# A minibinder against a Lactobacillaceae GAF domain

The binder covers a surface of aromatic and aliphatic side chains, edged by arginines and lysines, on a GAF domain-containing protein from Lactobacillaceae. All structures and binding outcomes here are computed, not measured.

Target sequence: MVTEEPSTIYDYQKLVNRVYHHSDFEFVGIALQAELYPYPIKWCFVAGNRNERFRKITLRRGFGIAGLVLRTGKPFYSNDLPKYTLSSAMYTPIAGAEALTAAAAIPLSSSTMGVVTGVLLAGYRDGKRQVSQESVKQLQGFIH

Starting binder, 63 residues: MKFIFKFDDDEDPVTMGKKEAIIYLRFLAAHLNGDENATEEEVLSMFEQYKEEYGLSVIIEDD

Predicted structure:
């Protein structure tokens, strides 16, 4: 068995698919941050997506759900994502692109030292199902 | 009125109008404090917290 970096592209798509197929989330995605200045953040792997608009999202550090999680290293969840949407959709663009009303997100580390380089997000569109700290724990269970 | 957002580790500030800035700061407050119902007044009183916990300096520039 050959040991490889846990952050390979193939591993991430399998992770997204596993979360999507073993949960009731309507959308699952992983965003990754580039290693070169200005360190843009892009949604790279998805399941349950309704369109391909996620491919056009480029986040600057500190913006969007992914930017907040990457910068703080803390999980995120909200049950009222439309509250943060403007006509421009600048600050939660994945929620706008996929019509998410609720989502939970956790940081992903690329090393044993805990450096955060990605974000795993999962969410709902129906305005009825809610997320909580238990949703965060559920997502954390998939990466351990 | 313009809001200038300067991150500690980024030399390029981001400028936005008040409407967009308040929505962003409410979003940030929801993440930092778990408070999705922070008012405009509350988020404008948290500048020290943004600096300490998020590395963000917020500068308001009058027109």
């Amino acid at each position: 068995m050959v040991t490889e970096e846990p952050s390979t592209i193939y591993d991430y798509q399998k992770l997204v698919n596993r979360v999507y197929h073993h949960s009731d989330f309507e959308f699952v995605g992983i965003a990754l941050q580039a290693e070169l200045y200005p360190y843009p953040i892009k949604w790279c792997f998805v399941a349950g997506n309704r369109n391909e608009r996620f491919r056009k999202i480029t986040l600057r550090r500190g913006f969007g759900i992914a930017g907040l999680v990457l910068r703080t290293g803390k999980p995120f969840y909200s049950n009222d994502l439309p509250k943060y949407t403007l006509s421009s959709a600048m600050y939660t663009p994945i929620a706008g692109a996929e019509a998410l009303t609720a989502a939970a997100a956790i940081p992903l580390s690329s090393s044993t030292m805990g450096v955060v380089t990605g974000v795993l997000l999962a969410g709902y569109r129906d305005g009825k199902r809610q997320v909580s700290q238990e949703s965060v724990k559920q997502l954390q269970g998939f990466i351990h | 009125m313009k809001f200038i957002f300067k991150f500690d580790d980024d030399e390029d500030p981001v400028t936005m109008g008040k409407k967009e800035a308040i929505i962003y700061l409410r979003f940030l407050a929801a993440h930092l404090n778990g408070d999705e119902n922070a008012t405009e007044e509350e988020v404008l009183s948290m500048f020290e917290q943004y600096k300490e916990e998020y590395g963000l300096s917020v500068i308001i520039e009058d027109d």

Each design is compared with the parent sequence, the best one so far.

## The end of helix 1 and the following loop

Q: Binder Ala30 only grazes target Tyr84. What does A30H do?

A: Predicted binding is stronger, and A30H joins the parent sequence. His30 packs against target Phe76 and hydrogen-bonds to the Tyr77 backbone. Its polar ring probably reaches a strand that alanine is too short to use.

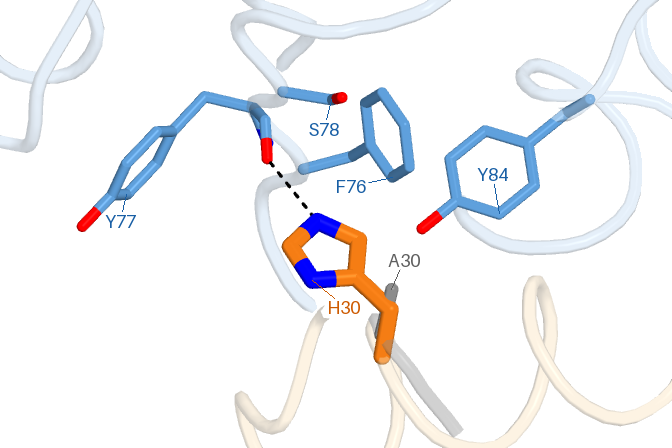
A30H near target Phe76, Tyr77, Ser78 and Tyr84, with the old side chain gray, the new one orange and target residues blue. Only one of the repeated predictions is pictured each time, with dashes for its possible hydrogen bonds; the discussion ignores those that don't recur across predictions.

Q: Binder Glu36 hydrogen-bonds to target Ser78 and makes a backbone hydrogen bond with Lys83. How does E36L fare?

A: It scores below the parent sequence. Leu36 has no stable contact with the target, which suggests that this spot suits a polar side chain.

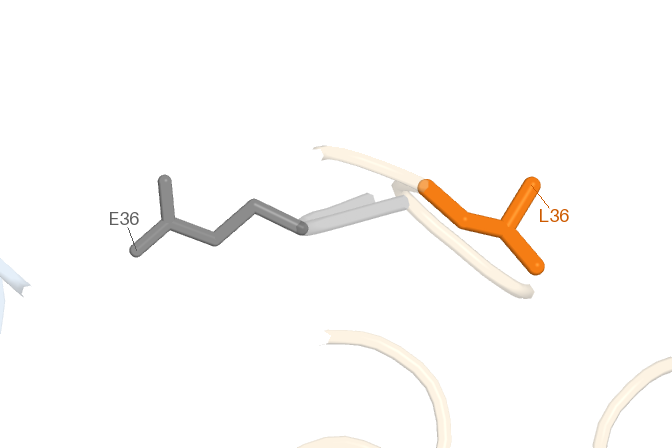
E36L, with the old binder laid onto the new pose and no target residue close enough to draw.

## Helix 2 and strand 2

Q: Binder Tyr54 packs against target Gly62, Leu68, Arg71 and Thr72, with backbone-mediated hydrogen bonds to Gly62 and Arg71. What follows from Y54D?

A: Predicted binding is far weaker. Asp54 keeps only the backbone bond with Arg71. A short, charged side chain probably cannot cover the surface that the ring occupies.

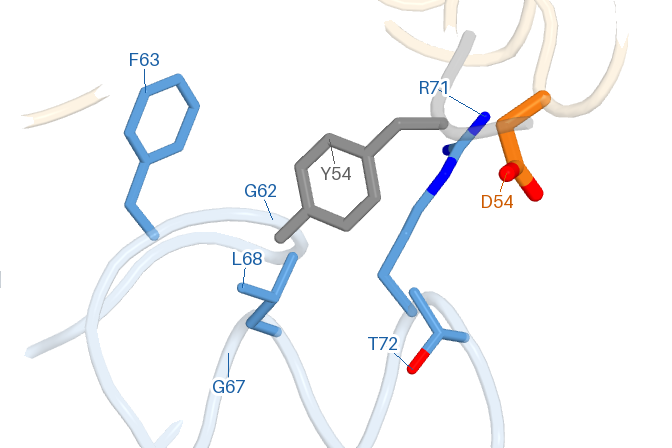
Y54D near target Gly62, Leu68, Arg71 and Thr72.

Q: Binder Met16 lightly touches target Phe63 and Tyr91. What about M16H?

A: It is predicted to be very damaging, and no reliable binding pose emerges. A flexible, nonpolar chain may fit here better than a polar ring, though such light contacts hardly explain the size of the effect.

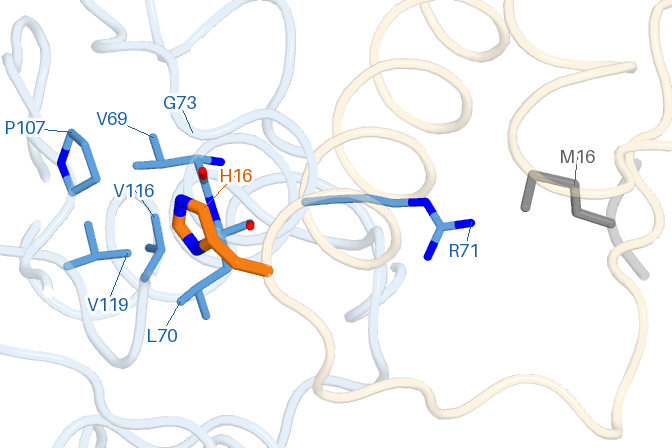
M16H, laid onto the earlier design's pose, with target Val69, Leu70, Arg71 and Gly73 among the residues drawn.

Q: Binder Tyr50 has no lasting contact with the target. How does Y50F compare?

A: It is inferior by the score. Phe50 makes no stable contact either, but binder His31 trades its hydrogen bonds to target Leu68 and Thr72 for bonds to the Lys74 and Pro75 backbone. Removing the hydroxyl may act indirectly, through the binder's own packing.

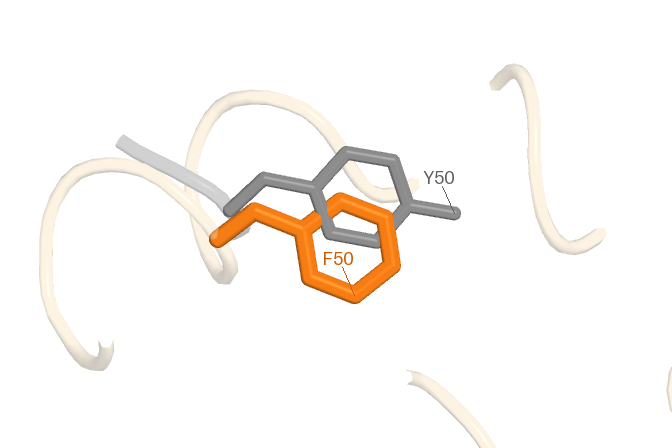
Y50F, with no target residue close enough to draw.

## Along helix 1 and the loops

Q: Binder Glu20 lies against target Leu86 and Tyr91 and shares a backbone hydrogen bond with the latter. What is the effect of E20Q?

A: It is predicted to be tolerated, and the parent sequence stays. Gln20 keeps the hydrogen bond but loses the packing. The negative charge seems dispensable.

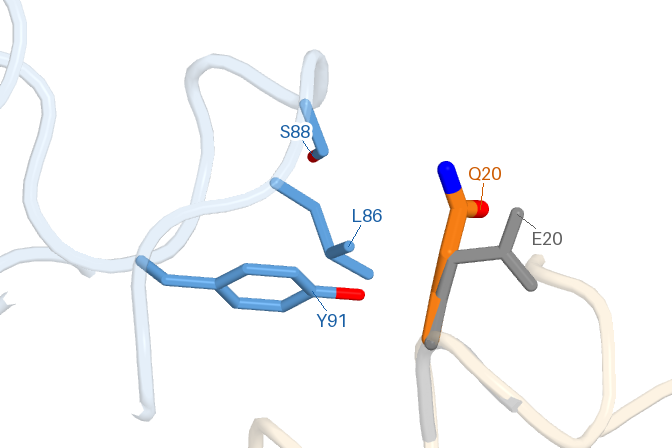
E20Q near target Leu86, Ser88 and Tyr91.

Q: Binder Asn37 brushes target Lys83. What happens with N37S?

A: The design scores far below the parent sequence. Ser37 still brushes Lys83, so local contacts do not explain the drop. Elsewhere, binder Asp8 loses its salt bridge to target Arg71 and Val14 its packing on target Arg60, hinting at a shifted fit.

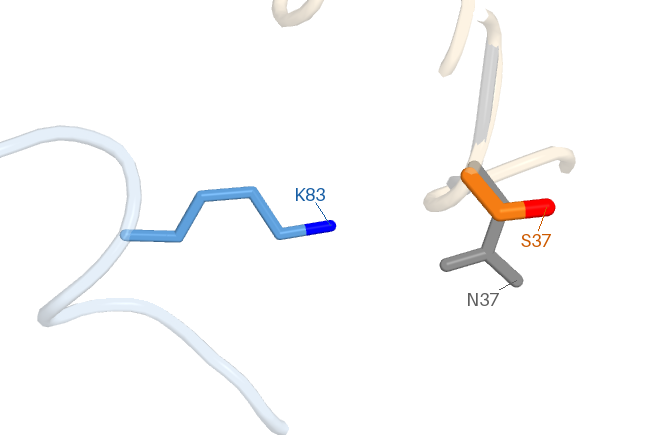
N37S near target Lys83.

Q: Binder Arg26 is in marginal contact with target Tyr84. What does R26L bring?

A: Predicted binding is weaker. Leu26 is just as marginal, so the added hydrophobicity finds no new packing. The binder's Asp8 and Val14 contacts again disappear, but the cause is unclear.

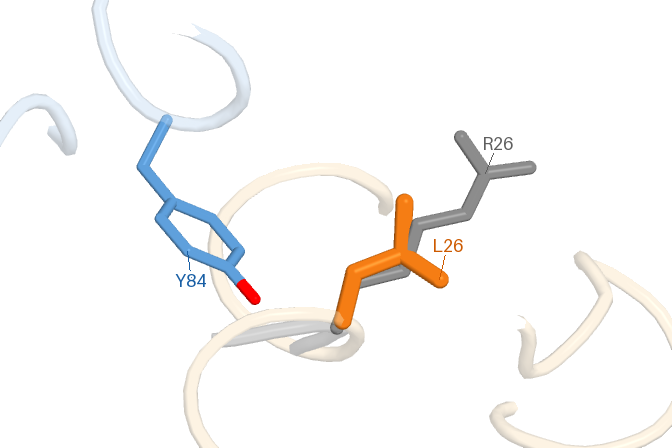
R26L near target Tyr84.

Q: Binder Asp12 makes a backbone hydrogen bond with target Arg60. How does reversing its charge with D12K turn out?

A: This design is inferior by the score. Lys12 keeps the bond, but nearby Val14 no longer packs on target Arg60. A positive charge is probably unwelcome beside this arginine-rich loop.

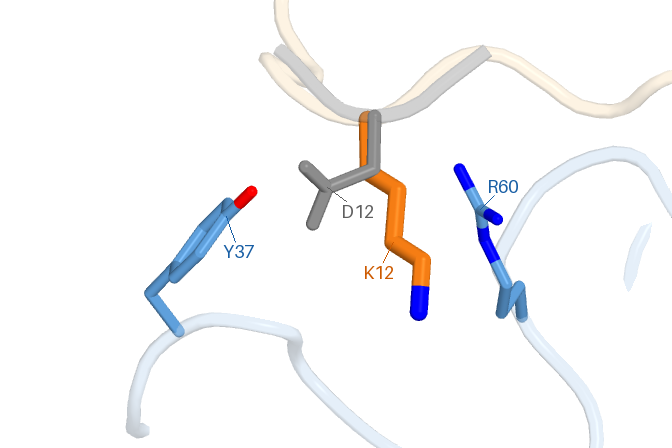
D12K near target Tyr37 and Arg60.

Q: Binder Ala21 just reaches target Tyr91. What comes of A21D?

A: Predicted binding is much weaker. Asp21 has no stable target contact. Losing so faint a touch explains little, but aspartate favors helices less than alanine does and may unsettle helix 1.

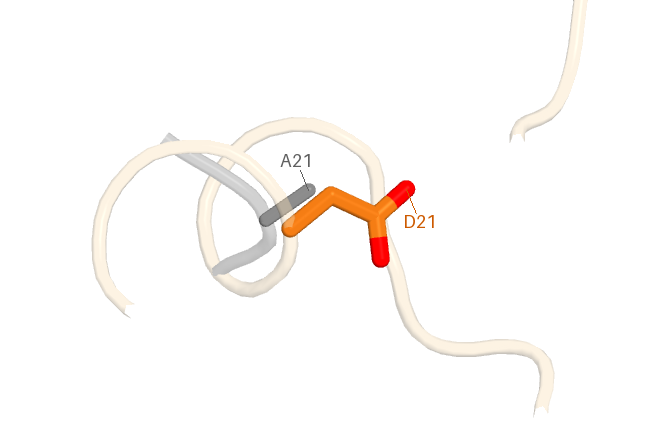
A21D, with no target residue close enough to draw.

Q: Back at binder Glu20, which rests on target Leu86 and Tyr91, what does E20F do?

A: It is predicted to be severely damaging, leaving the binder without a dependable pose. Since glutamine is tolerated, the likely trouble is the bulky, nonpolar ring rather than the lost charge.

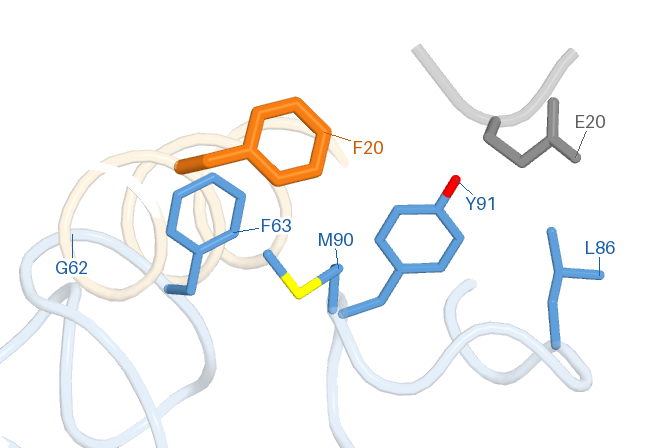
E20F, laid onto the earlier design's pose, near target Phe63, Leu86, Met90 and Tyr91.

Q: Binder Phe27 sits among target Gly64, Ile65, Leu68, Phe76, Tyr84 and Thr92. How does F27L fare?

A: It scores above the parent sequence and is carried forward alongside A30H. Leu27 gives up target Gly64 and Ile65, keeps the other partners and adds Tyr91. A smaller hydrophobic side chain may let the helix settle more comfortably into this pocket.

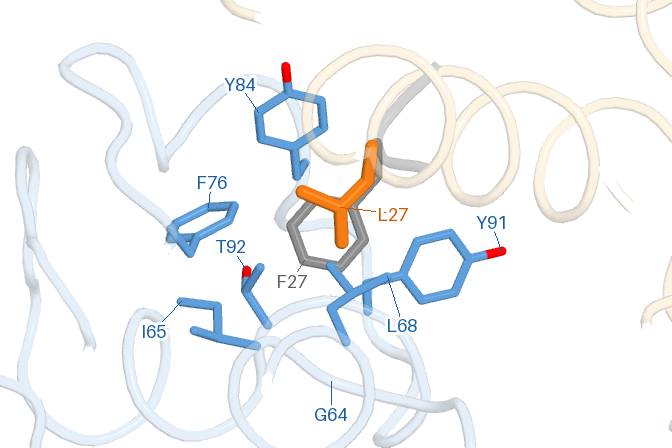
F27L among target Gly64, Ile65, Leu68, Phe76, Tyr84, Tyr91 and Thr92.

## The acidic loop and both helices

Q: Binder Asp12 still has its backbone bond with target Arg60. What about D12E?

A: Predicted binding is essentially unchanged, and the mutation is not kept. Glu12 makes the same bond. Taken with D12K, this suggests that charge matters more here than length.

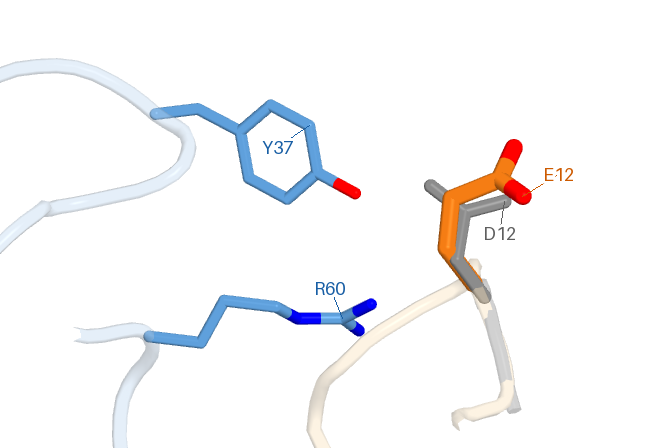
D12E near target Tyr37 and Arg60.

Q: Binder Gln49 makes no persistent target contact. What is the result of Q49L?

A: It scores level with the parent sequence, which stays. Leu49 also remains off the interface, probably the reason it matters little. Binder Asp8 loses its salt bridge to target Arg71, so that pairing appears optional.

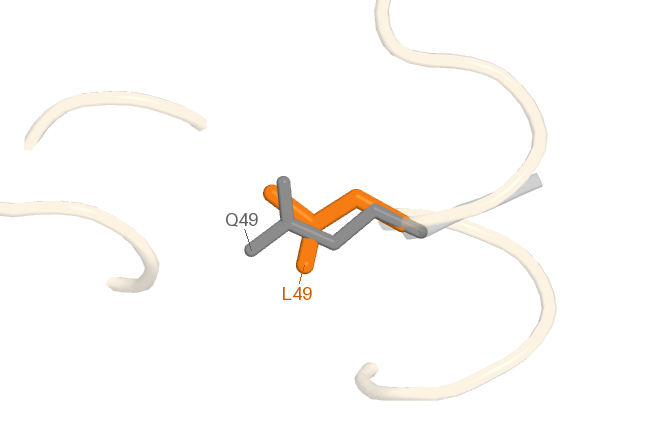
Q49L, with no target residue close enough to draw.

Q: Binder Ile23 packs against target Tyr84, Leu86 and Tyr91. How does I23T compare?

A: The mutation is predicted to be tolerated but is not adopted. Thr23 retains both tyrosines and loses Leu86. Threonine branches near the backbone, as isoleucine does, and may preserve enough of its shape.

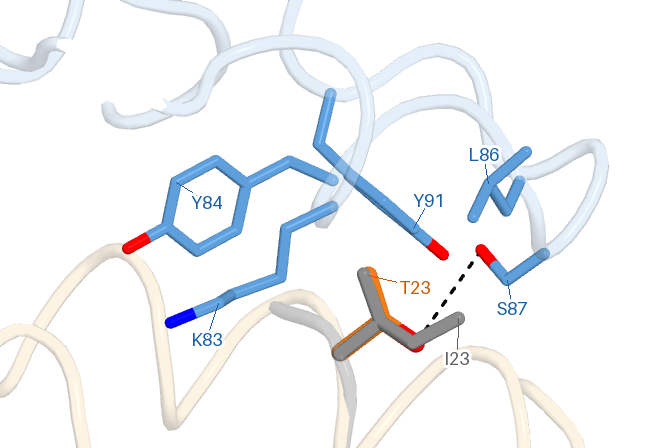
I23T near target Tyr84, Leu86 and Tyr91.

Q: Binder Tyr54 spans target Gly62, Leu68, Arg71 and Thr72. What happens with Y54R?

A: The design is greatly inferior by the score. Arg54 touches only target Arg71, packing against it and hydrogen-bonding to its backbone. New contacts from binder Asp10 and Glu11 do not compensate. With either charge scoring poorly here, the loss of tyrosine's broad packing and its Gly62 bond is the likely cause.

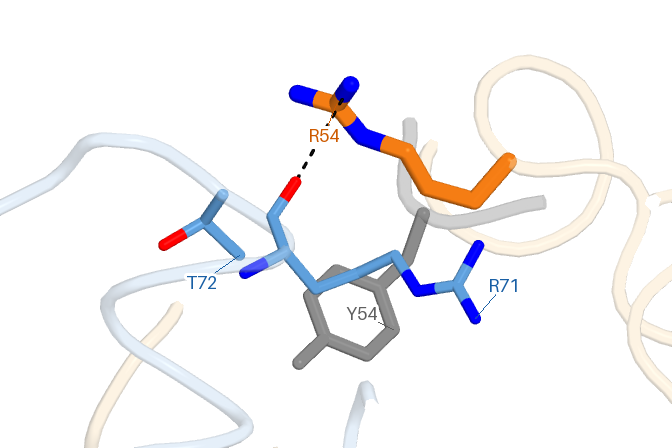
Y54R near target Arg71 and Thr72, with the old binder laid onto the new pose.

Q: What does I23V do to binder Ile23's patch of target Tyr84, Leu86 and Tyr91?

A: Predicted binding stays about the same, as does the parent sequence. Val23 keeps Tyr84 and Leu86 but loses Tyr91. As with threonine, partial coverage seems sufficient.

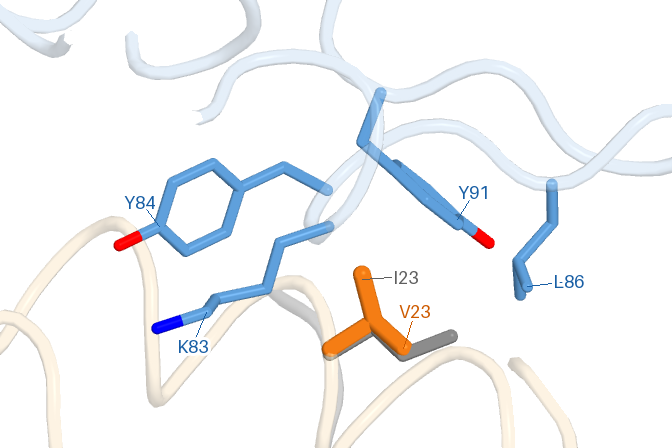
I23V near target Lys83, Tyr84, Leu86 and Tyr91.

## What the target wants from a binder

The best design is A30H+F27L, and its predicted binding is far stronger than that of the starting binder.

Final sequence: MKFIFKFDDDEDPVTMGKKEAIIYLRLLAHHLNGDENATEEEVLSMFEQYKEEYGLSVIIEDD

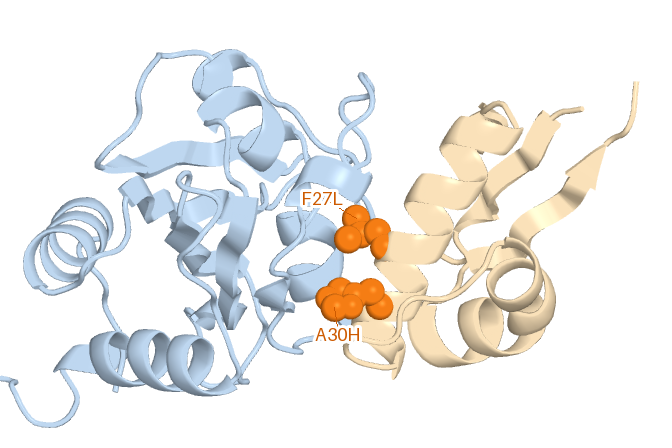
The final complex, with the target pale blue, the binder pale orange and the mutated side chains as orange spheres.

At the center, the predictions favor leucine over phenylalanine at binder position 27, against target Leu68, Phe76, Tyr84, Tyr91 and Thr92. They favor histidine over alanine at 30, reaching the target strand, and tyrosine at 54, covering target Gly62, Leu68, Arg71 and Thr72. Binder Phe7, Val14, Tyr24 and His31 also carry the modelled interface, though these designs do not vary them.

At the edges, the predictions favor an acidic binder loop facing target Arg60, Arg61 and Arg71, with aspartate or glutamate at 12. Binder position 20 accepts glutamate or glutamine, and 23 accepts isoleucine, valine or threonine. Glu36 is preferred to leucine.

The predictions argue against a charge at binder position 54, lysine at 12 and phenylalanine at 20. They also favor keeping Met16, Ala21, Arg26, Asn37 and Tyr50: these binder residues touch the target lightly or not at all, yet the replacement tried at each weakens predicted binding.